The starting design is an antibody Fv that has no well-defined position on its target, the NfeD-like C-terminal domain-containing protein from Mycobacteriales. The target sequence used may be just one domain of that protein.

Target sequence: MTDPVQGLTGTISTPIRGAGALGEVLVAIRGGTELYIARATEPIEVGATVLIVAVHPGRIVDVVPWIPLTSE

Starting design: VH: QVQLVESGPEMRKPGESLKISCKTSGYSSKYLTIAWVRQLPGKGLQWMGIIIFIIRLARYHPSVQGHVTMSTDSSLTTAYLQWSSLKASDTGIYYCARVVRGDGDHHVFDSWGQGTLVTVSS VL: DIQLTQSPDSLAVSLGERATINCKSSQSLVHFLFNKNNLAWYQHKSGQPPKLLFFWASNRVSGVSDRFSGSGSGTDFTLTIDNLQAEDVALYYCQHEFNFEFNFGQGTKLEIK

Backbone model:
Amino acid sequence: MTDPVQGLTGTISTPIRGAGALGEVLVAIRGGTELYIARATEPIEVGATVLIVAVHPGRIVDVVPWIPLTSE
Amino acid sequence: QVQLVESGPEMRKPGESLKISCKTSGYSSKYLTIAWVRQLPGKGLQWMGIIIFIIRLARYHPSVQGHVTMSTDSSLTTAYLQWSSLKASDTGIYYCARVVRGDGDHHVFDSWGQGTLVTVSS
Amino acid sequence: DIQLTQSPDSLAVSLGERATINCKSSQSLVHFLFNKNNLAWYQHKSGQPPKLLFFWASNRVSGVSDRFSGSGSGTDFTLTIDNLQAEDVALYYCQHEFNFEFNFGQGTKLEIK
């Protein structure tokens, strides 16, 4: 099973201010934590959990917000 | 409310193909991740894998890798579980479940389909 | 790989009494980043889909009776059902998750004595 970060979740450590802005995401992988440069189409605040949907050269990932447990 | 409705019971012979479905309702679903969980006769629950809708990426438990395929439709509203060649040992109940995160980075199955009975016998 | 072993495999408990179900993991389930235990509990009644009871070992899901409690840390976890009711007859499963890889314990069957 190949382990690219695509499809993993991570925690935003530097906020993404919006489309065209860069932030950072921490990913638990390979028994440790790795930091990636993060892009999104919408603002995402520090501490949010995100899904990694694409991986690019230079340790850059595209992320989307991850869905929290929904109350009824 | 999110609901998951699975396709009906199936009867097949070994070697036949089968595709069962799990339709999500009431929400445009590109952010959904759906797990498949089975219960074989006399056994407990076994996680089989997930399908991450937005990137169409499946991840499998090693025990079913290469035996099943998990996918989603073009509108990202239905998850599929598919066999190209069923075995008698595939007989069991197959559940789909929505994967959500609890608090922080802990993923759980909060909503479940009703289960699909698959019977494979000669 | 992390293995979850539940004990006992089955138990019978009188109505109104306390049922205790244990789950032991082969490794610590403490999430290295969040410092919480990455364990869930599910109830599976005959003829119904499974139902989530707890996440992070002890966080009760909305709608789950306060007769149920989850506890434990590291490798040893407990699901406790106080004032046992007939409706609690079910299989109970612990589950571990990390990076979308899920493992269930083998299950514990709870019956009325």

All structures and all effects on binding described here are computed predictions, not laboratory measurements. Residues are numbered sequentially along each chain rather than by an antibody scheme, and those of the binder are labelled heavy or light. Each mutant is made from, and compared with, the reference, meaning the best design up to that point.

The first mutant combines heavy R59Y in CDR-H2 with light F98M in CDR-L3, and it is predicted to bind more weakly than the starting design. One change trades a positive charge for an aromatic ring, and the other trades a ring for a flexible chain. Neither design settles on the target, so no contacts can explain the difference. Both changes are dropped.

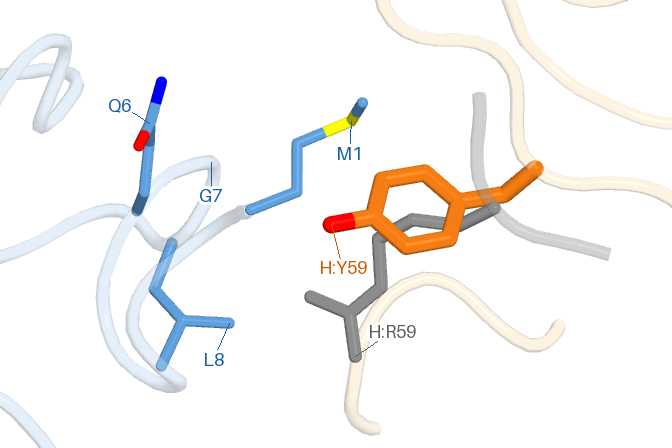
Heavy R59Y near target Q6, G7 and L8, with the old side chain in gray, the new one in orange and the target's residues in blue. Only one of the repeated predictions is pictured each time, with dashes for its possible hydrogen bonds; the description keeps to bonds found in a majority of the models.

With heavy S28N in CDR-H1 and heavy I54M in CDR-H2, the modelled interaction gets stronger. The Fv now adopts a defined pose, in which heavy M54 rests against V64 on a target strand and heavy N28 makes no consistent contact. Methionine is longer and more flexible than isoleucine and may reach this nonpolar patch more easily, although the mutant does not separate the two changes. It becomes the reference.

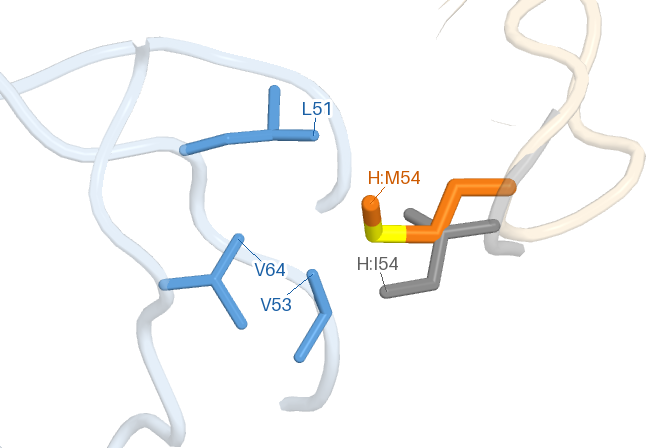
Heavy I54M with target L51, V53 and V64.

Pairing heavy R101W in CDR-H3 with light F32T in CDR-L1 weakens the predicted binding. In the reference, heavy R101 lies along target T49, W66 and P68 and hydrogen-bonds to T49 and the backbone of W66, while light F32 covers target L26, A28 and T33. The mutant has no reliable pose. A rigid indole may be unable to follow the path of the arginine, and threonine offers far less nonpolar surface than phenylalanine, so either change could be responsible. Neither is kept.

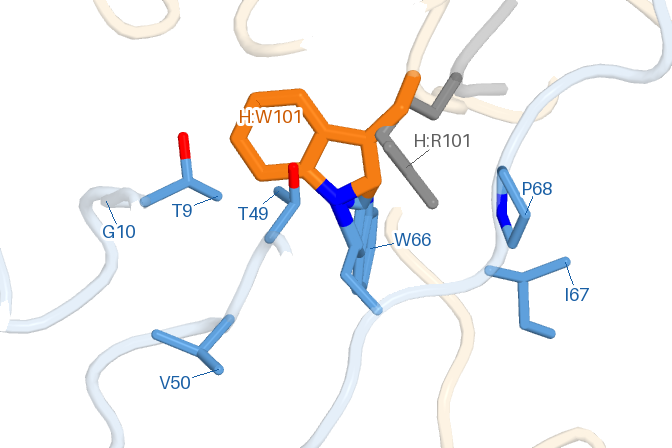
Heavy R101W with target T9, T49, W66, I67 and P68.

Heavy L57R, in CDR-H2, is predicted to bind more weakly. The leucine lies against Q6 in a loop near the target's N-terminus, and with arginine in its place the pose becomes uncertain. A compact nonpolar side chain appears to suit this spot better than a long charged one, which is costly to withdraw from water. The leucine stays.

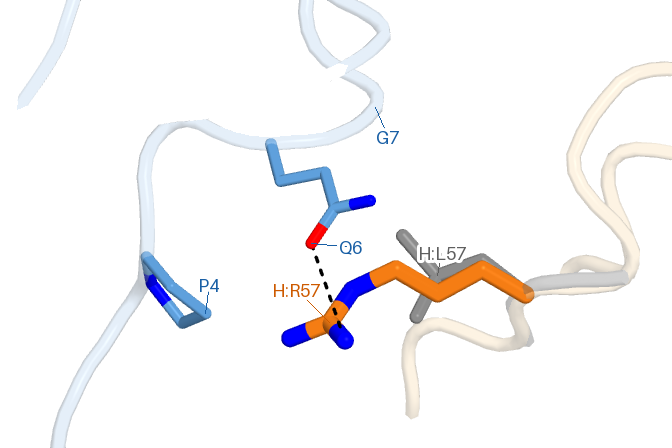
Heavy L57R with target P4, Q6 and G7.

Light F98Y makes the modelled interaction stronger. The phenylalanine already lies against target A28 and I29. Tyrosine keeps those contacts, extends to target G31 and hydrogen-bonds to the backbone of I29, G31 and G32. Glycines leave the main chain accessible, which probably makes this turn a good partner for the added hydroxyl. Next door, light N99 gains packing against target T9 and A28, while a salt bridge between light E101 and target R30 is lost. The mutant is the new reference.

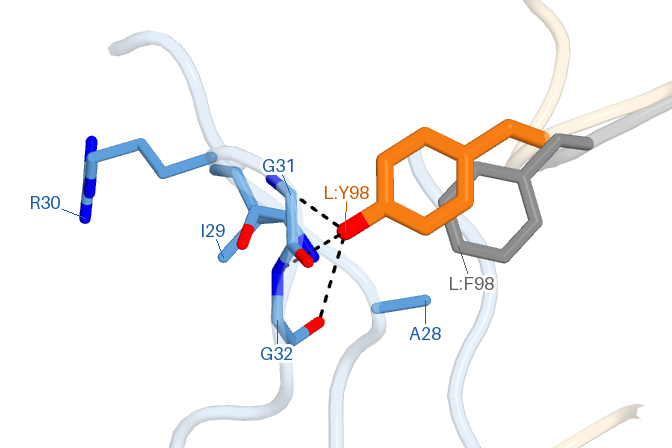
Light F98Y with target A28, I29, R30, G31 and G32.

The mutant carrying heavy T33V in CDR-H1 and light N38S in CDR-L1 is predicted to bind more tightly. Heavy T33 only grazes target W66, whereas the valine sits firmly against it, and heavy Y31 also comes to rest on that tryptophan. Valine has nearly the shape of threonine, with a methyl in place of the hydroxyl, which should suit an indole ring. Light residue 38 has no persistent target contact in either form, so the valine is the likelier contributor, though it is not tested alone. Both changes are carried forward.

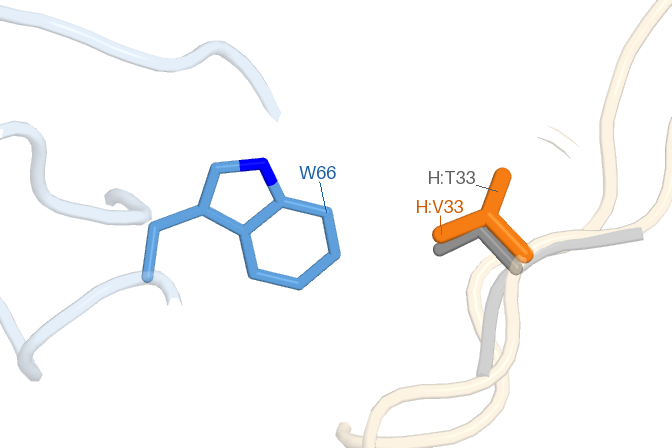
Heavy T33V with target W66.

When heavy G26R in CDR-H1 is combined with heavy R59M, the modelled interaction gets much weaker. Heavy R59 hydrogen-bonds to the backbone of target P4 and Q6 and leans on L8. Methionine preserves the contact with L8 but cannot supply those bonds. Packing is also lost between heavy Y31 and target W66, heavy M54 and target L51, and light N99 and target A28. Heavy residue 26 stays clear of the target, but replacing a glycine could strain its loop, so the arginine's lost bonds may be only part of the cause. The reference is unchanged.

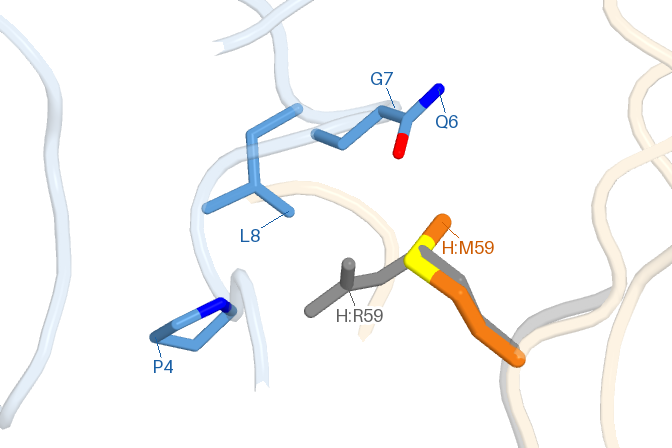
Heavy R59M with target P4, Q6, G7 and L8.

Heavy S29F, in CDR-H1, leaves the predicted binding about the same. Neither serine nor phenylalanine makes a lasting contact with the target, so the added ring seems to have nothing there to bury. The change is not adopted.

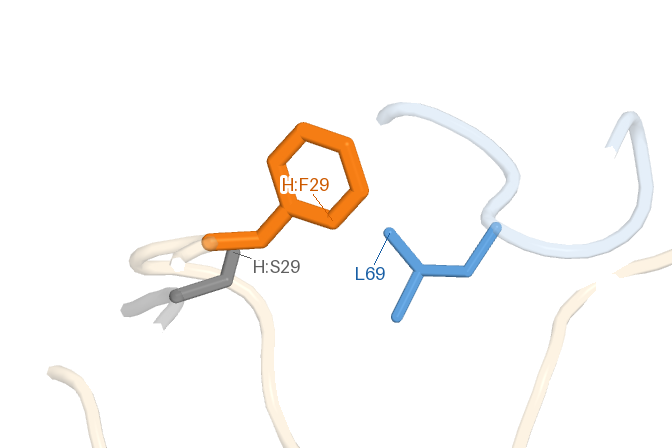
Heavy S29F with target L69.

The reversion heavy M54I gives a weaker modelled interaction. In the reference, the methionine spans target L51 and V64, but isoleucine only brushes L51. Light Y98 also loses its hydrogen bond to the backbone of target G31, and light N99 its packing against A28. Because this change is made alone, it shows that methionine is the preferred of the two, plausibly because its unbranched chain reaches farther across the strands. Heavy M54 is retained.

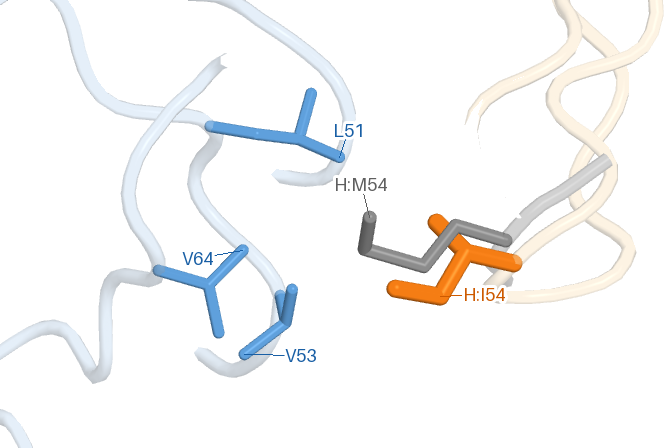
Heavy M54I with target L51, V53 and V64.

Heavy R101Y together with light F100W, in CDR-L3, is predicted to bind more weakly. The tyrosine keeps the arginine's packing against target T49 and P68, and adds a hydrogen bond to T49 and a main-chain one to L69. Light F100 lies on target G7, T9 and W66, whereas the tryptophan lies on L8, T9 and W66 and bonds to the backbone of G7. These local contacts do not explain the outcome. Elsewhere, light F32 leaves target L26 and light N99 stops packing against A28, hinting that the new rings disturb the seating of the light chain. Both changes are discarded.

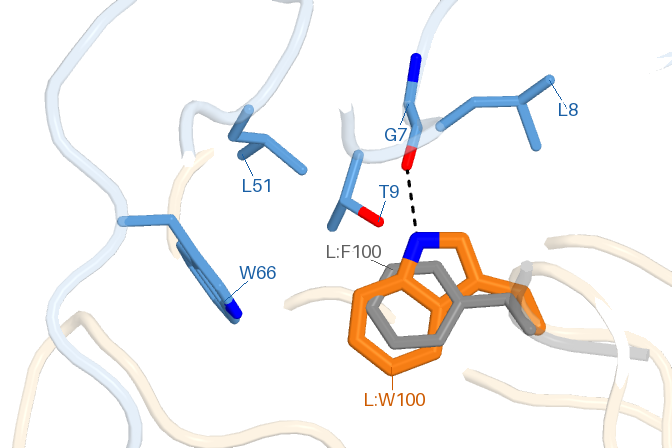
Light F100W with target G7, L8, T9, L51 and W66.

With light F34H in CDR-L1, the modelled interaction is essentially unchanged. The phenylalanine only skims target T11, and the histidine makes no regular contact. Heavy D105 moves its hydrogen bond from target T9 to T49, while heavy Y31 and M54 lose their packing against target W66 and L51, respectively. Light residue 34 appears to be peripheral, and the reference stands.

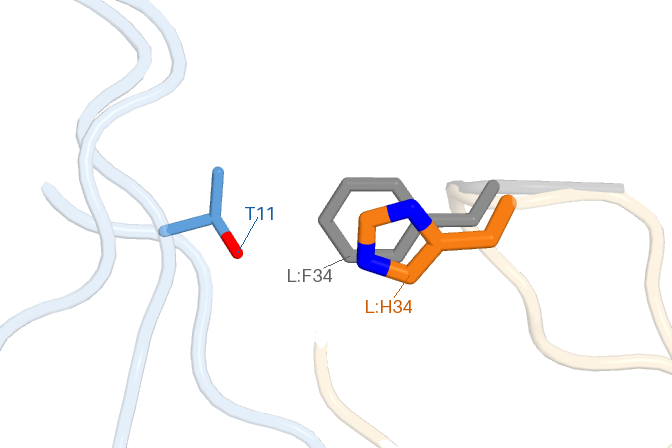
Light F34H with target T11.

Heavy R59F is predicted to bind much more weakly. The phenylalanine lies against target Q6 but has neither the arginine's bonds to the backbone of P4 and Q6 nor its contact with L8, and the pose shifts. Heavy I52 moves from target G7 to V53, heavy Y31 moves from W66 to P65, and heavy M54 leaves L51. A new salt bridge between heavy K30 and target E42 does not compensate. This single change suggests that the arginine anchors the target's N-terminal loop, a role consistent with the results for the tyrosine- and methionine-containing mutants. Heavy R59 is kept.

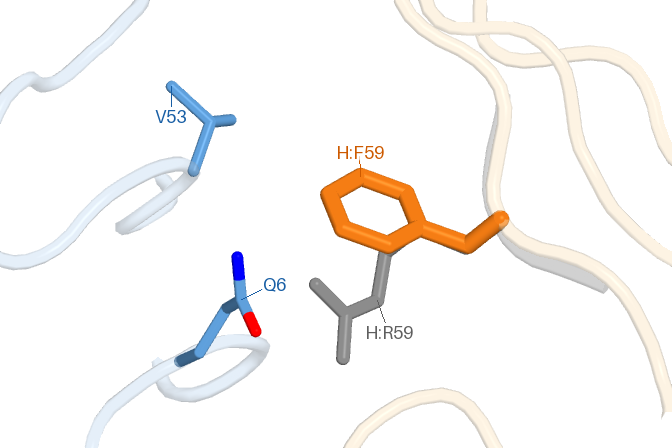
Heavy R59F with target Q6 and V53, the old binder being laid onto the new pose.

Heavy G102M, in CDR-H3, strengthens the modelled interaction. The glycine has no stable contact, and the methionine only lightly touches target P68 and T70. The clearer gain is at neighbouring heavy R101, which now hydrogen-bonds to target T49 and pairs its backbone with that of L69. Replacing a flexible glycine may steady the loop in a shape that favors these bonds. The gain comes even though heavy Y31 loses its packing against target W66 and I67, and heavy M54 its packing against L51. This mutant becomes the reference.

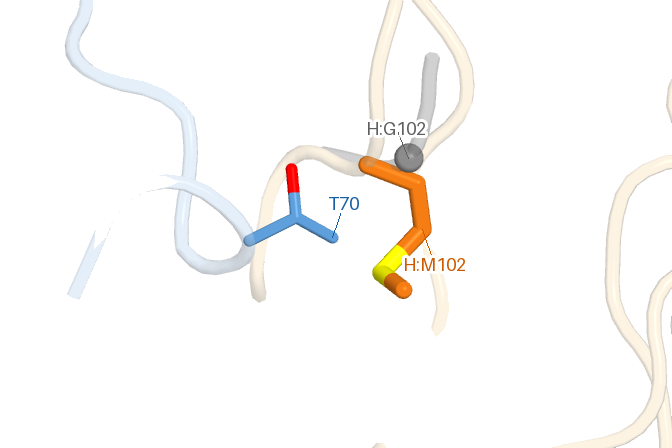
Heavy G102M with target T70.

For heavy N28G with light N99T, the predicted binding is much weaker. Light N99 sits against target L8, T9 and A28 and hydrogen-bonds to the side chain of T9 and the backbone of T9 and A28. Threonine still touches T9 and A28 but keeps only the bond to A28. Adjacent light Y98 also loses its packing against target A28 and I29 and its bond to I29. New heavy-chain contacts with target G7, L51 and I67 do not make up for this. The asparagine amide, both donor and acceptor, probably bridges the two target strands in a way that threonine cannot. Heavy residue 28 does not engage the target, though an indirect effect of the glycine is possible. Neither change is taken up.

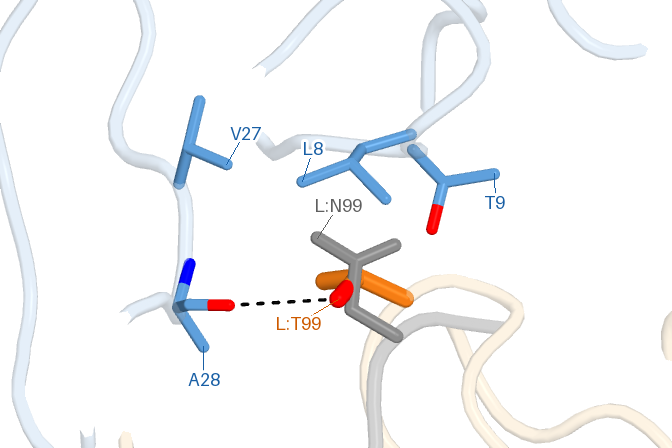
Light N99T with target L8, T9, V27 and A28.

Reverting both heavy M54I and light Y98F makes the modelled interaction weaker. The isoleucine gives up the contact with target V64 and scarcely reaches L51. The phenylalanine remains on target A28 and I29 but, lacking a hydroxyl, loses the bonds to the backbone of I29, G31 and G32. Light F32 gains packing against target A28 as light N99 loses it. The result agrees with the earlier single changes at both positions, and the reference keeps its methionine and tyrosine.

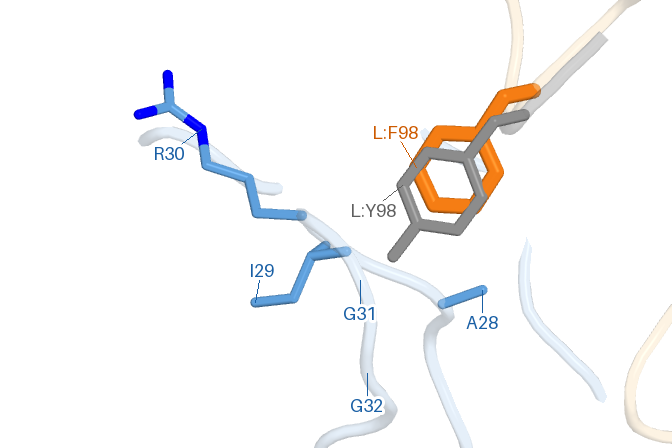
Light Y98F with target A28, I29, R30, G31 and G32.

The mutant with heavy D105T in CDR-H3 and light Y98W is predicted to bind more weakly. Threonine maintains the aspartate's packing against target T49 but not its hydrogen bond to T9. Tryptophan contacts only target A28, without the tyrosine's backbone bonds, and light N99 again loses its packing against A28. The indole NH appears poorly placed to stand in for the hydroxyl. Both changes remove polar contacts, so their shares cannot be separated, and neither is kept.

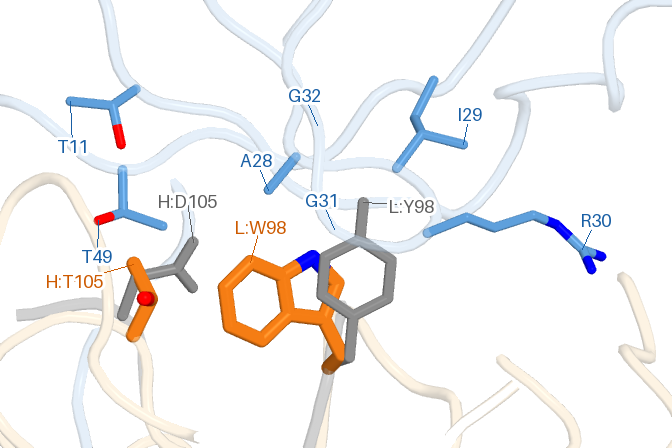
Light Y98W and heavy D105T with target T9's neighbours T11, A28, I29, G31, G32 and T49.

The best design overall is the reference obtained with heavy G102M, which also carries heavy S28N, T33V and I54M and light N38S and F98Y. It has a confidently modelled interface and is predicted to bind far more tightly than the starting design.

Final design: VH: QVQLVESGPEMRKPGESLKISCKTSGYNSKYLVIAWVRQLPGKGLQWMGIIIFMIRLARYHPSVQGHVTMSTDSSLTTAYLQWSSLKASDTGIYYCARVVRMDGDHHVFDSWGQGTLVTVSS VL: DIQLTQSPDSLAVSLGERATINCKSSQSLVHFLFNKNSLAWYQHKSGQPPKLLFFWASNRVSGVSDRFSGSGSGTDFTLTIDNLQAEDVALYYCQHEYNFEFNFGQGTKLEIK

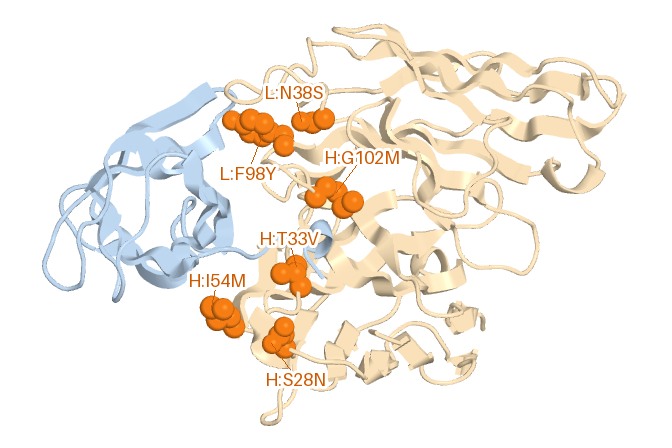
The whole final complex, with the target in pale blue, the binder in pale orange and the side chains that differ from the start as orange spheres.

For this target, the predictions favor polar side chains that reach exposed backbone, surrounded by well-fitted nonpolar ones. The main polar anchors are arginine at heavy 59 for target P4 and Q6, tyrosine at light 98 for the I29 to G32 turn and, on evidence from a paired change, asparagine at light 99 between T9 and A28. In CDR-H3, heavy R101 runs along target T49, W66, P68 and L69, apparently helped by methionine at heavy 102, while heavy D105 and H107 bond to target T9 and W66, respectively.

The favored nonpolar residues are methionine at heavy 54 for target V64, leucine at heavy 57 for Q6 and probably valine at heavy 33 for W66. Phenylalanines at light 32 and 100 cover target L26 and T33 and the G7 to T9 strand, respectively. The predictions argue against nonpolar replacements at heavy 59, a positive charge at heavy 57, isoleucine at heavy 54 and loss of the hydroxyl at light 98. Mutants with aromatic residues at heavy 101 or tryptophan at light 98 or 100 also fare worse, although always alongside another change. The changes tried at heavy 29 and light 34, which have little or no contact with the target, offer no predicted gain.